# Reading a Hydrolase Surface Through a Small Binder

W81 is the most distinctive residue of this site, a broad aromatic side chain at the end of a short helix that also holds H79 and A80. Around it lie R43 on a strand and the loop residues Y70, P76, T77, S82 and S83. The target is a hydrolase from Alistipes, perhaps one domain of it. The binder is a 71-residue miniprotein that meets this site with its helices 2 and 3. Structures and outcomes alike are computed, not measured: each mutation is judged by how a structure prediction model scores the interface.

Target sequence: MAVRNATIAVDFDGTVVTHAYPHIGMDAGAVPVLRELVRNDCRLILLTMRSGHLLDDAVRWFRERDIPLYAVNDNPTQHAWSSSPKVHADLYIDDSALGCPIRFMEGVSRAVADWQEIRRQLVRDGYLD

Starting binder, the first running best: NDPNYTDEQFLKDQGELEAMLKRARKTGDPKDMKAFYKRAREVYKKASDKQQKQHVEFLEDLFLQWLKENQ

Modelled complex:
Amino acid sequence: MAVRNATIAVDFDGTVVTHAYPHIGMDAGAVPVLRELVRNDCRLILLTMRSGHLLDDAVRWFRERDIPLYAVNDNPTQHAWSSSPKVHADLYIDDSALGCPIRFMEGVSRAVADWQEIRRQLVRDGYLD
Amino acid sequence: NDPNYTDEQFLKDQGELEAMLKRARKTGDPKDMKAFYKRAREVYKKASDKQQKQHVEFLEDLFLQWLKENQ
């Protein structure tokens, strides 16, 4: 059975896009996978160290690609049941997380999240068909 | 967890919370949103384990629906 309506927190730099902070890197292959998750009524939380106008840039990057964000560095539902400062999610996708699949793109010196493998794991675990 | 907190009371409180959230979104007044969260936490504390799960799911659906309506 598919796991629908999950809350999924995703990092930005090095996860959704290649590392180029403070600029925005290249799409790491995340866009079609994130869109599939949204179609399954998943709640996407952007969980990023970006702040100020650099955060606005990242938010705009998602809006321009029609990827709705449930929240940014926050889970608004969480405040109804927990005072914990941790942003609660059912799943966290971050290239710095132990076990996150990573790859090297040609011409890029730092690894980025491997969205082909991430998609395979999301299907395996029932988040996607 | 209040053993005297009935499912009937829980359902009434869910309806009240939905109305409070709609008011907070309409007014944009931070005091209305604060009142909503205060009441939502009170309901959560009274709720049984089963009701707490239902409470969180109810609010998740409500916030998601509002997000979709405002796109």

## A80, R43 and the Y70 to T77 loops

Problem. Design 1 combines A to M at position 40 (helix 2) with E to Y at 60 and L to V at 67 (helix 3). Does the larger surface help?

Solution. Predicted binding is strongly reduced, and the running best stays. There, A40 rests against A80, E60 forms a salt bridge with R43 and touches T77, and L67 only grazes L69 and Y70. With the mutations, the model finds no pose it trusts. One likely factor is that tyrosine cannot replace glutamate's charge opposite R43, though the three changes are not separated.

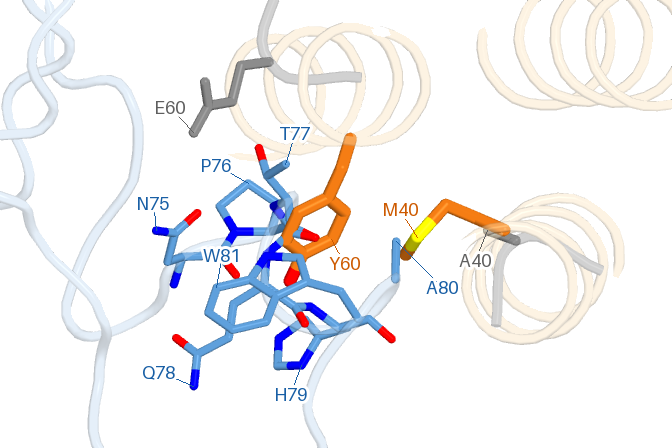
E60Y and A40M laid onto the earlier design's pose near T77, H79, A80 and W81, with old side chains gray, new ones orange and target residues blue. In every panel, a dashed line is a polar contact in that particular model; only those that persist from model to model count as bonds in the text.

Problem. Design 2 tries Y to N at position 37, F to V at 63 and K to W at 68. Can these side chains stand in for the originals?

Solution. The design is far inferior by the score and is set aside. In the running best, Y37 hydrogen-bonds to the backbone of P76 and lies against H79 and A80, F63 covers Y70, P76 and T77, and K68 pairs with D41. The mutated interface is not predicted with confidence. Valine is smaller than phenylalanine and not aromatic, which may leave the loops poorly covered.

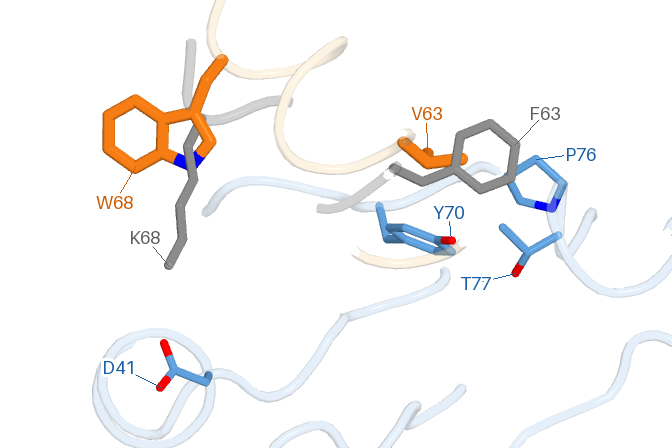
F63V and K68W near the target's D41, Y70, P76 and T77.

## W81 and its neighbors

Problem. Design 3 makes two trims: Y to F at position 44 on helix 2, and L to V at 59 on helix 3. What do they do?

Solution. It is predicted to bind better, and both mutations are carried forward. F44 keeps the contact with W81 that Y44 had. V59 now rests against T77 and A80, which L59 only grazed. R41 gains contact with W81, and H55 hydrogen-bonds to the backbone of A80, while the K68 salt bridge with D41 disappears. The closer fit around A80 probably outweighs that loss.

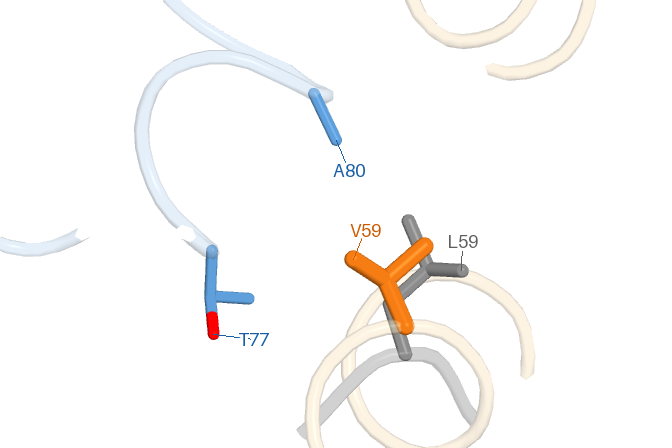
L59V beside the target's T77 and A80.

Problem. Design 4 changes F to L at position 44, H to Q at 55 and F to R at 63. Is the site tolerant here?

Solution. Predicted binding is much weaker, so the running best stands. Its F44 lies on W81, H55 bonds to the backbone of A80, and F63 covers Y70, P76 and T77. None of this survives in a trusted pose. Arginine brings a charge to a spot held by an aromatic ring, a plausible but unisolated cause.

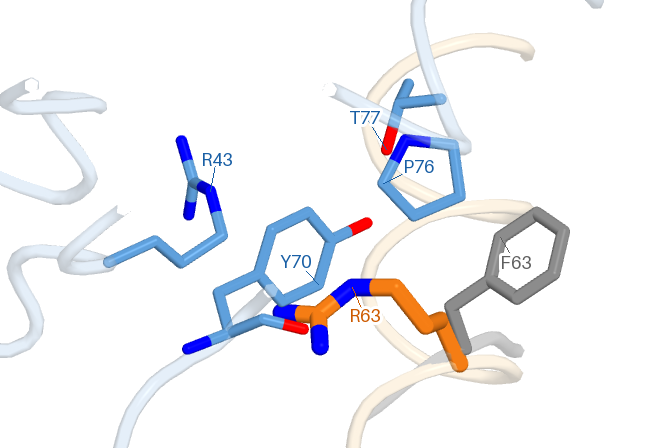
F63R laid onto the earlier design's pose near the target's R43, Y70, P76 and T77.

## From R43 to Y70

Problem. Design 5 replaces E with V at position 60, F with Y at 63 and L with Q at 67, all on helix 3. Is giving up the charge at 60 affordable?

Solution. The design is superior by the score, and all three mutations are carried forward. V60 loses the salt bridge but still touches R43 and T77. Y63 keeps Y70, P76 and T77, while Q67 only skims Y70. Elsewhere, F36 reaches A80 and R41 reaches S82 and S83, though R41 leaves A80 and Y37 loses its bond to P76. The salt bridge seems dispensable in this combination; which mutation helps most is unknown.

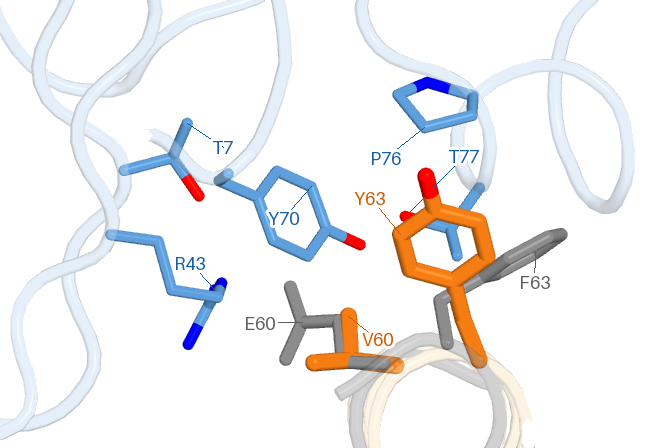
E60V and F63Y near the target's R43, Y70, P76 and T77.

Problem. Design 6 places N at position 40 in place of A, M at 44 in place of F, and N at 64 in place of L. Does the interface accept them?

Solution. This is computed to be highly unfavorable, and nothing is kept. A40 had met A80, F44 had met W81 and L64 had met Y70; now no reliable pose emerges. Asparagine is polar where alanine and leucine were not, which may weaken these greasy contacts.

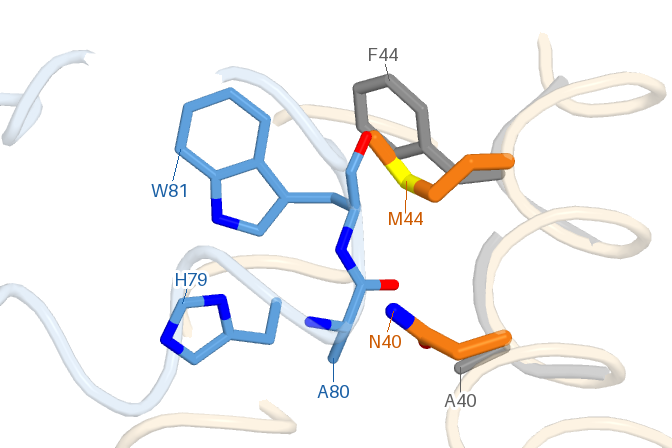
F44M and A40N laid onto the earlier design's pose near the target's H79, A80 and W81.

Problem. Design 7 tests A to I at position 40, F to L at 44 and Y to T at 63. Can aliphatic and small side chains do the work?

Solution. Predicted binding falls sharply, and the running best is unchanged. The contacts at stake are A40 with A80, F44 with W81, and Y63 with Y70, P76 and T77. The model offers no dependable arrangement. Two aromatic rings are gone at once, a likely but shared cause.

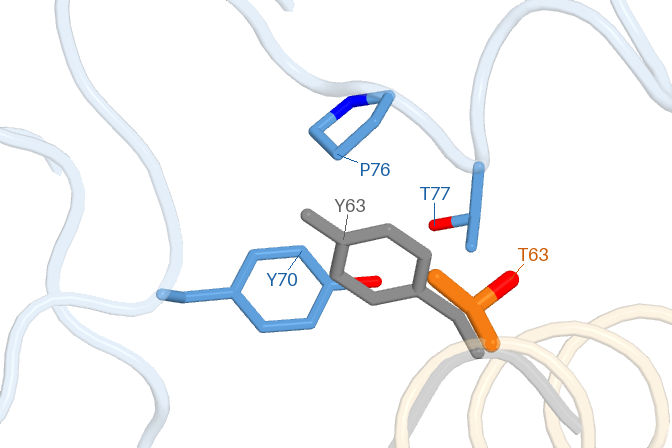
Y63T laid onto the earlier design's pose near the target's Y70, P76 and T77.

## A80 and the S82 to S83 loop

Problem. Design 8 pairs F to Y at position 36 with A to L at 40 and V to A at 59. How does A80 respond?

Solution. The design is far inferior by the score and is dropped. Y36 loses the contact F36 made with A80, A59 only brushes T77 and A80, and H55 loses its bond to the A80 backbone. L40 still meets A80, and Y63 and Q67 gain bonds to the backbone of Y70. Those gains do not compensate, perhaps because alanine is too small to replace valine at 59.

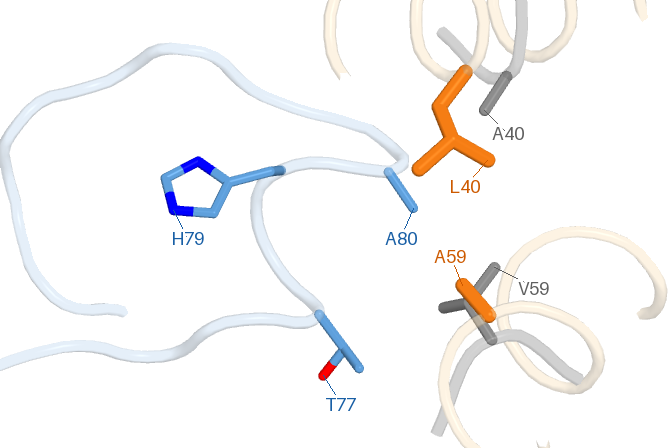
V59A and A40L near the target's T77, H79 and A80.

Problem. Design 9 changes R to K at position 41, V to E at 59 and L to I at 64. Do these substitutions pass?

Solution. It is predicted to bind much worse, and the running best remains. There, R41 bonds to the backbone of H79 and lies along W81, S82 and S83, V59 meets A80, and L64 meets Y70. No confident interface replaces them. Glutamate puts a charge where valine met A80, which may be costly.

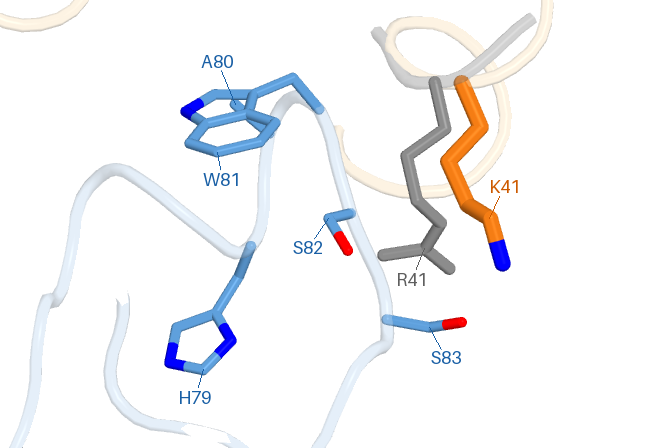
R41K laid onto the earlier design's pose near the target's H79, A80, W81, S82 and S83.

Problem. Design 10 swaps F for V at position 44, H for F at 55 and Q for F at 67. Does moving the aromatic residues around help?

Solution. Predicted binding is greatly reduced, and the mutations are discarded. F44 had covered W81, H55 had bonded to the backbone of A80, and Q67 had made only slight contact with Y70. The new pose is not credible to the model. A phenylalanine side chain cannot make histidine's hydrogen bond, one possible reason among three changes.

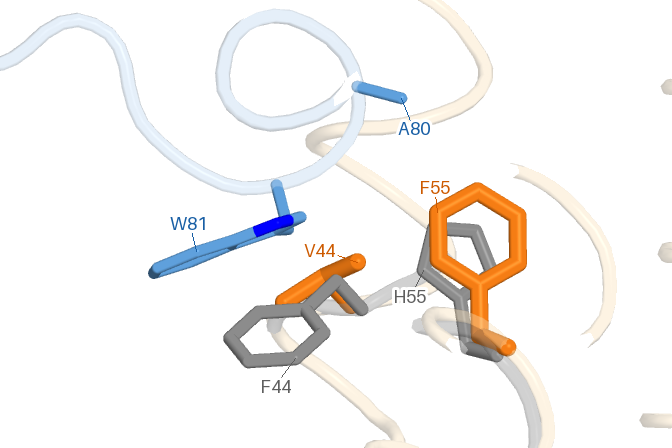
H55F and F44V laid onto the earlier design's pose near the target's A80 and W81.

## H79 and its surroundings

Problem. Design 11 brings Y to N at position 37, V to K at 56 and E to D at 57. N37 was seen before, in other company. What happens now?

Solution. Predicted binding is improved, and all three mutations are carried forward. N37 keeps Y37's contact with H79 and adds a hydrogen bond to the backbone of A80. K56 still lies against W81, position 57 touches nothing steadily before or after, and V60 loses T77. The new bond at 37 is a reasonable explanation, though not an isolated one.

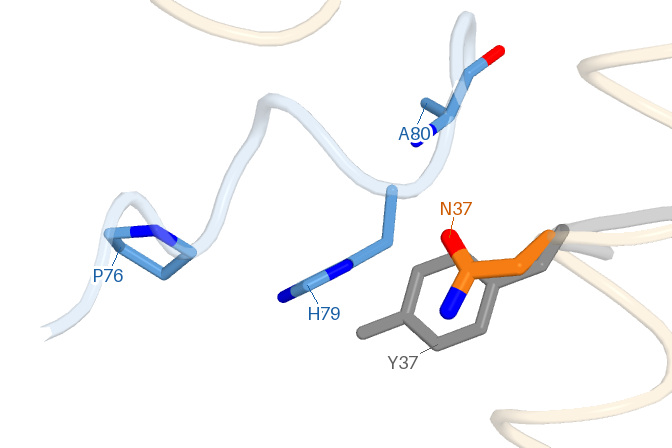
Y37N near the target's P76, H79 and A80.

Problem. Design 12 sets L at position 41 for R, E at 59 for V and P at 63 for Y. Can the helices carry these?

Solution. The design is computed to be very unfavorable, and the running best holds. R41 had bonded to H79's backbone and lain on W81, S82 and S83; V59 had met T77 and A80; Y63 had covered Y70, P76 and T77. No trusted pose remains. Proline tends to disrupt helices, and 63 lies within one, so it may contribute.

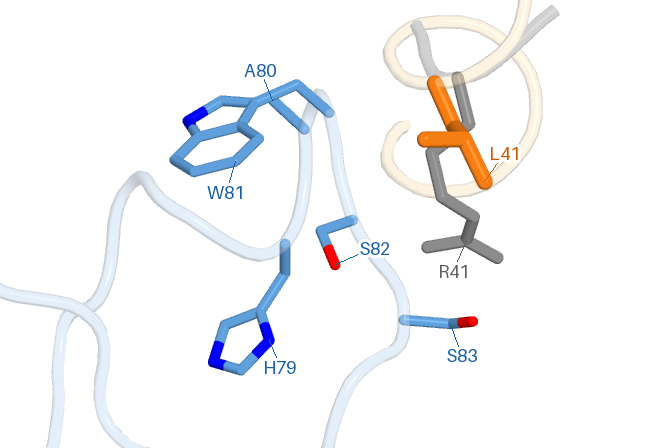
R41L laid onto the earlier design's pose near the target's H79, A80, W81, S82 and S83.

Problem. Design 13 puts V at both positions 36 and 63, replacing F and Y. Is valine enough?

Solution. Predicted binding is weaker, and neither mutation is kept. V36 has no steady contact where F36 met A80. V63 holds Y70 and P76 but loses T77. N37 also loses its bond to A80, while V60 regains T77. Valine's smaller size fits the lost contacts.

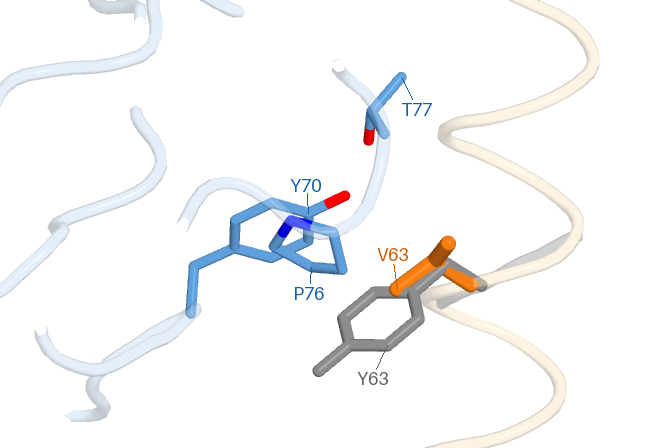
Y63V near the target's Y70, P76 and T77.

## W81 and Y70

Problem. Design 14 makes F to Y at position 36 and K to L at 56. Does either side of helix 2 and helix 3 gain?

Solution. It is predicted to bind far worse, so the running best stays. F36 had met A80 and K56 had met W81, but no reliable pose follows the change. The contacts do not explain so large a drop.

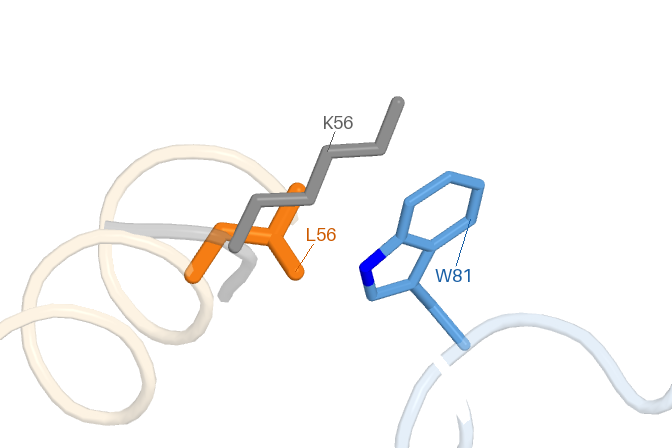
K56L laid onto the earlier design's pose near the target's W81.

Problem. Design 15 tries K to Y at position 56 and L to V at 64. Would an aromatic ring suit W81?

Solution. The design is inferior by the score and is not adopted. Y56 still contacts W81, but V64 merely grazes R43 and Y70, and N37 loses its bond to A80. R41 gains A80 and Q67 gains Y70. Valine is shorter than leucine, which may explain the looser hold on Y70.

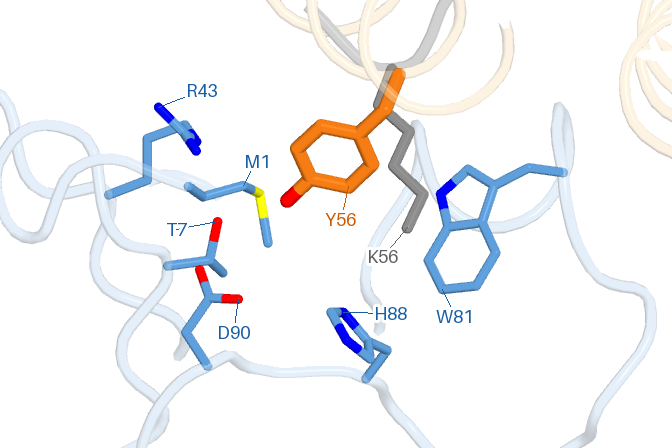
K56Y near target residues including R43 and W81.

Problem. Design 16 combines R to K at position 41, K to V at 56 and L to K at 64. Is a positive charge at 41 sufficient?

Solution. Predicted binding is much reduced, and the running best is retained. K41 bonds to S83 and keeps its backbone bond with A80, but loses the bond to H79's backbone and the contact with S82. V56 still meets W81, K64 only skims Y70, and F36 and N37 lose their links to A80. V60 gains T77. Charged lysine probably suits Y70 less well than leucine.

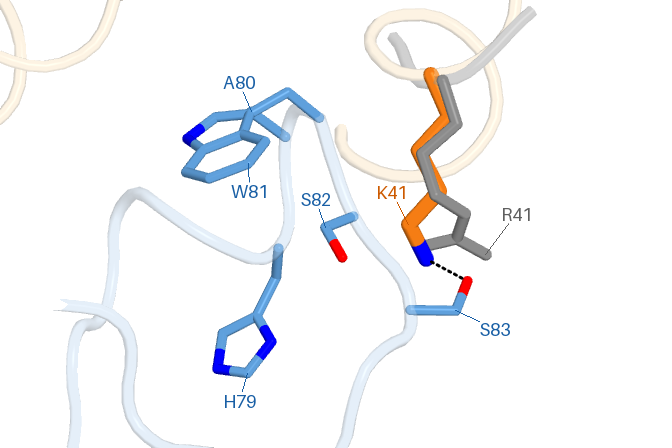
R41K near the target's H79, A80, W81, S82 and S83.

Problem. Design 17 tests N to L at position 37, R to K at 41 and L to E at 64. What is the verdict?

Solution. Predicted binding is weaker, and the running best is unchanged. L37 still meets H79 but loses the bond to A80, which a leucine side chain cannot make. K41 bonds to S83 and touches W81, yet loses its bonds to H79 and A80. E64 barely meets R43 and Y70, and V60 gains T77.

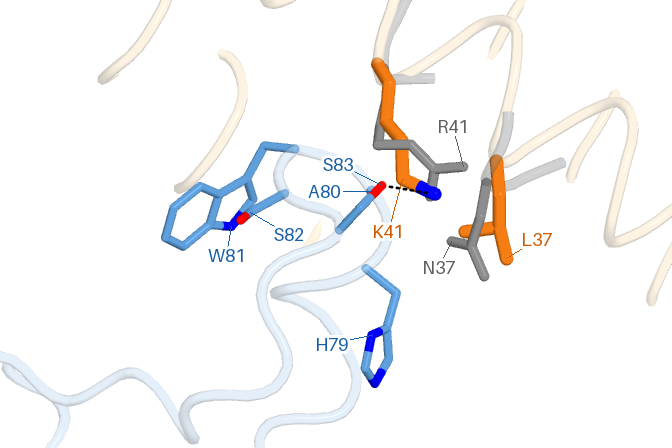
R41K and N37L near the target's H79, A80, W81, S82 and S83.

The overall best is therefore design 11, predicted to bind far better than the start: NDPNYTDEQFLKDQGELEAMLKRARKTGDPKDMKAFNKRAREVFKKASDKQQKQHKDFVVDLYLQWQKENQ

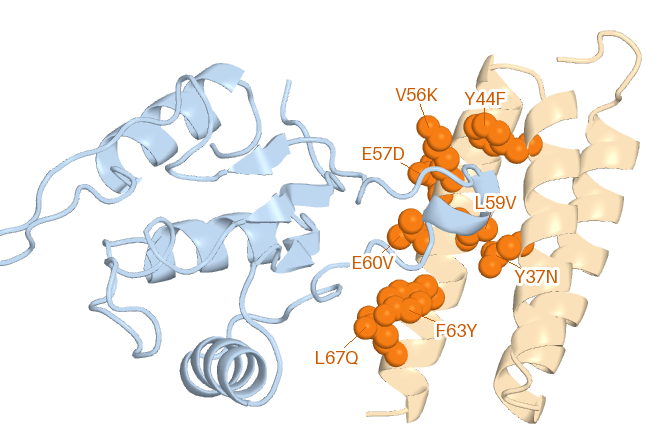
The whole final complex, with the target pale blue, the binder pale orange and the side chains that differ from the start as orange spheres.

## What this target wants from a binder

The predictions favor an aromatic residue over W81: F44 is kept, while L, M and V there appear only in losing designs. They favor another at 63, against Y70, P76 and T77, where F and then Y serve and V, T, R and P do not. Near A80, they favor F at 36, small A at 40 and V at 59. R41 should stay arginine, since K and L both accompany losses, and H55 and N37 are worth keeping for their bonds to A80's backbone.

L64 suits Y70 better than any replacement tried, whether polar, charged or aliphatic. At 60, V serves beside R43 even without a salt bridge, and at 56, K is the best choice so far, for reasons the contacts leave open. What to avoid is a charge at 59 or 64, bulk or polarity at 40, and the loss of aromatic rings at 44 or 63. Most of these mutations came in groups, so each lesson is a predicted tendency, not a proven rule.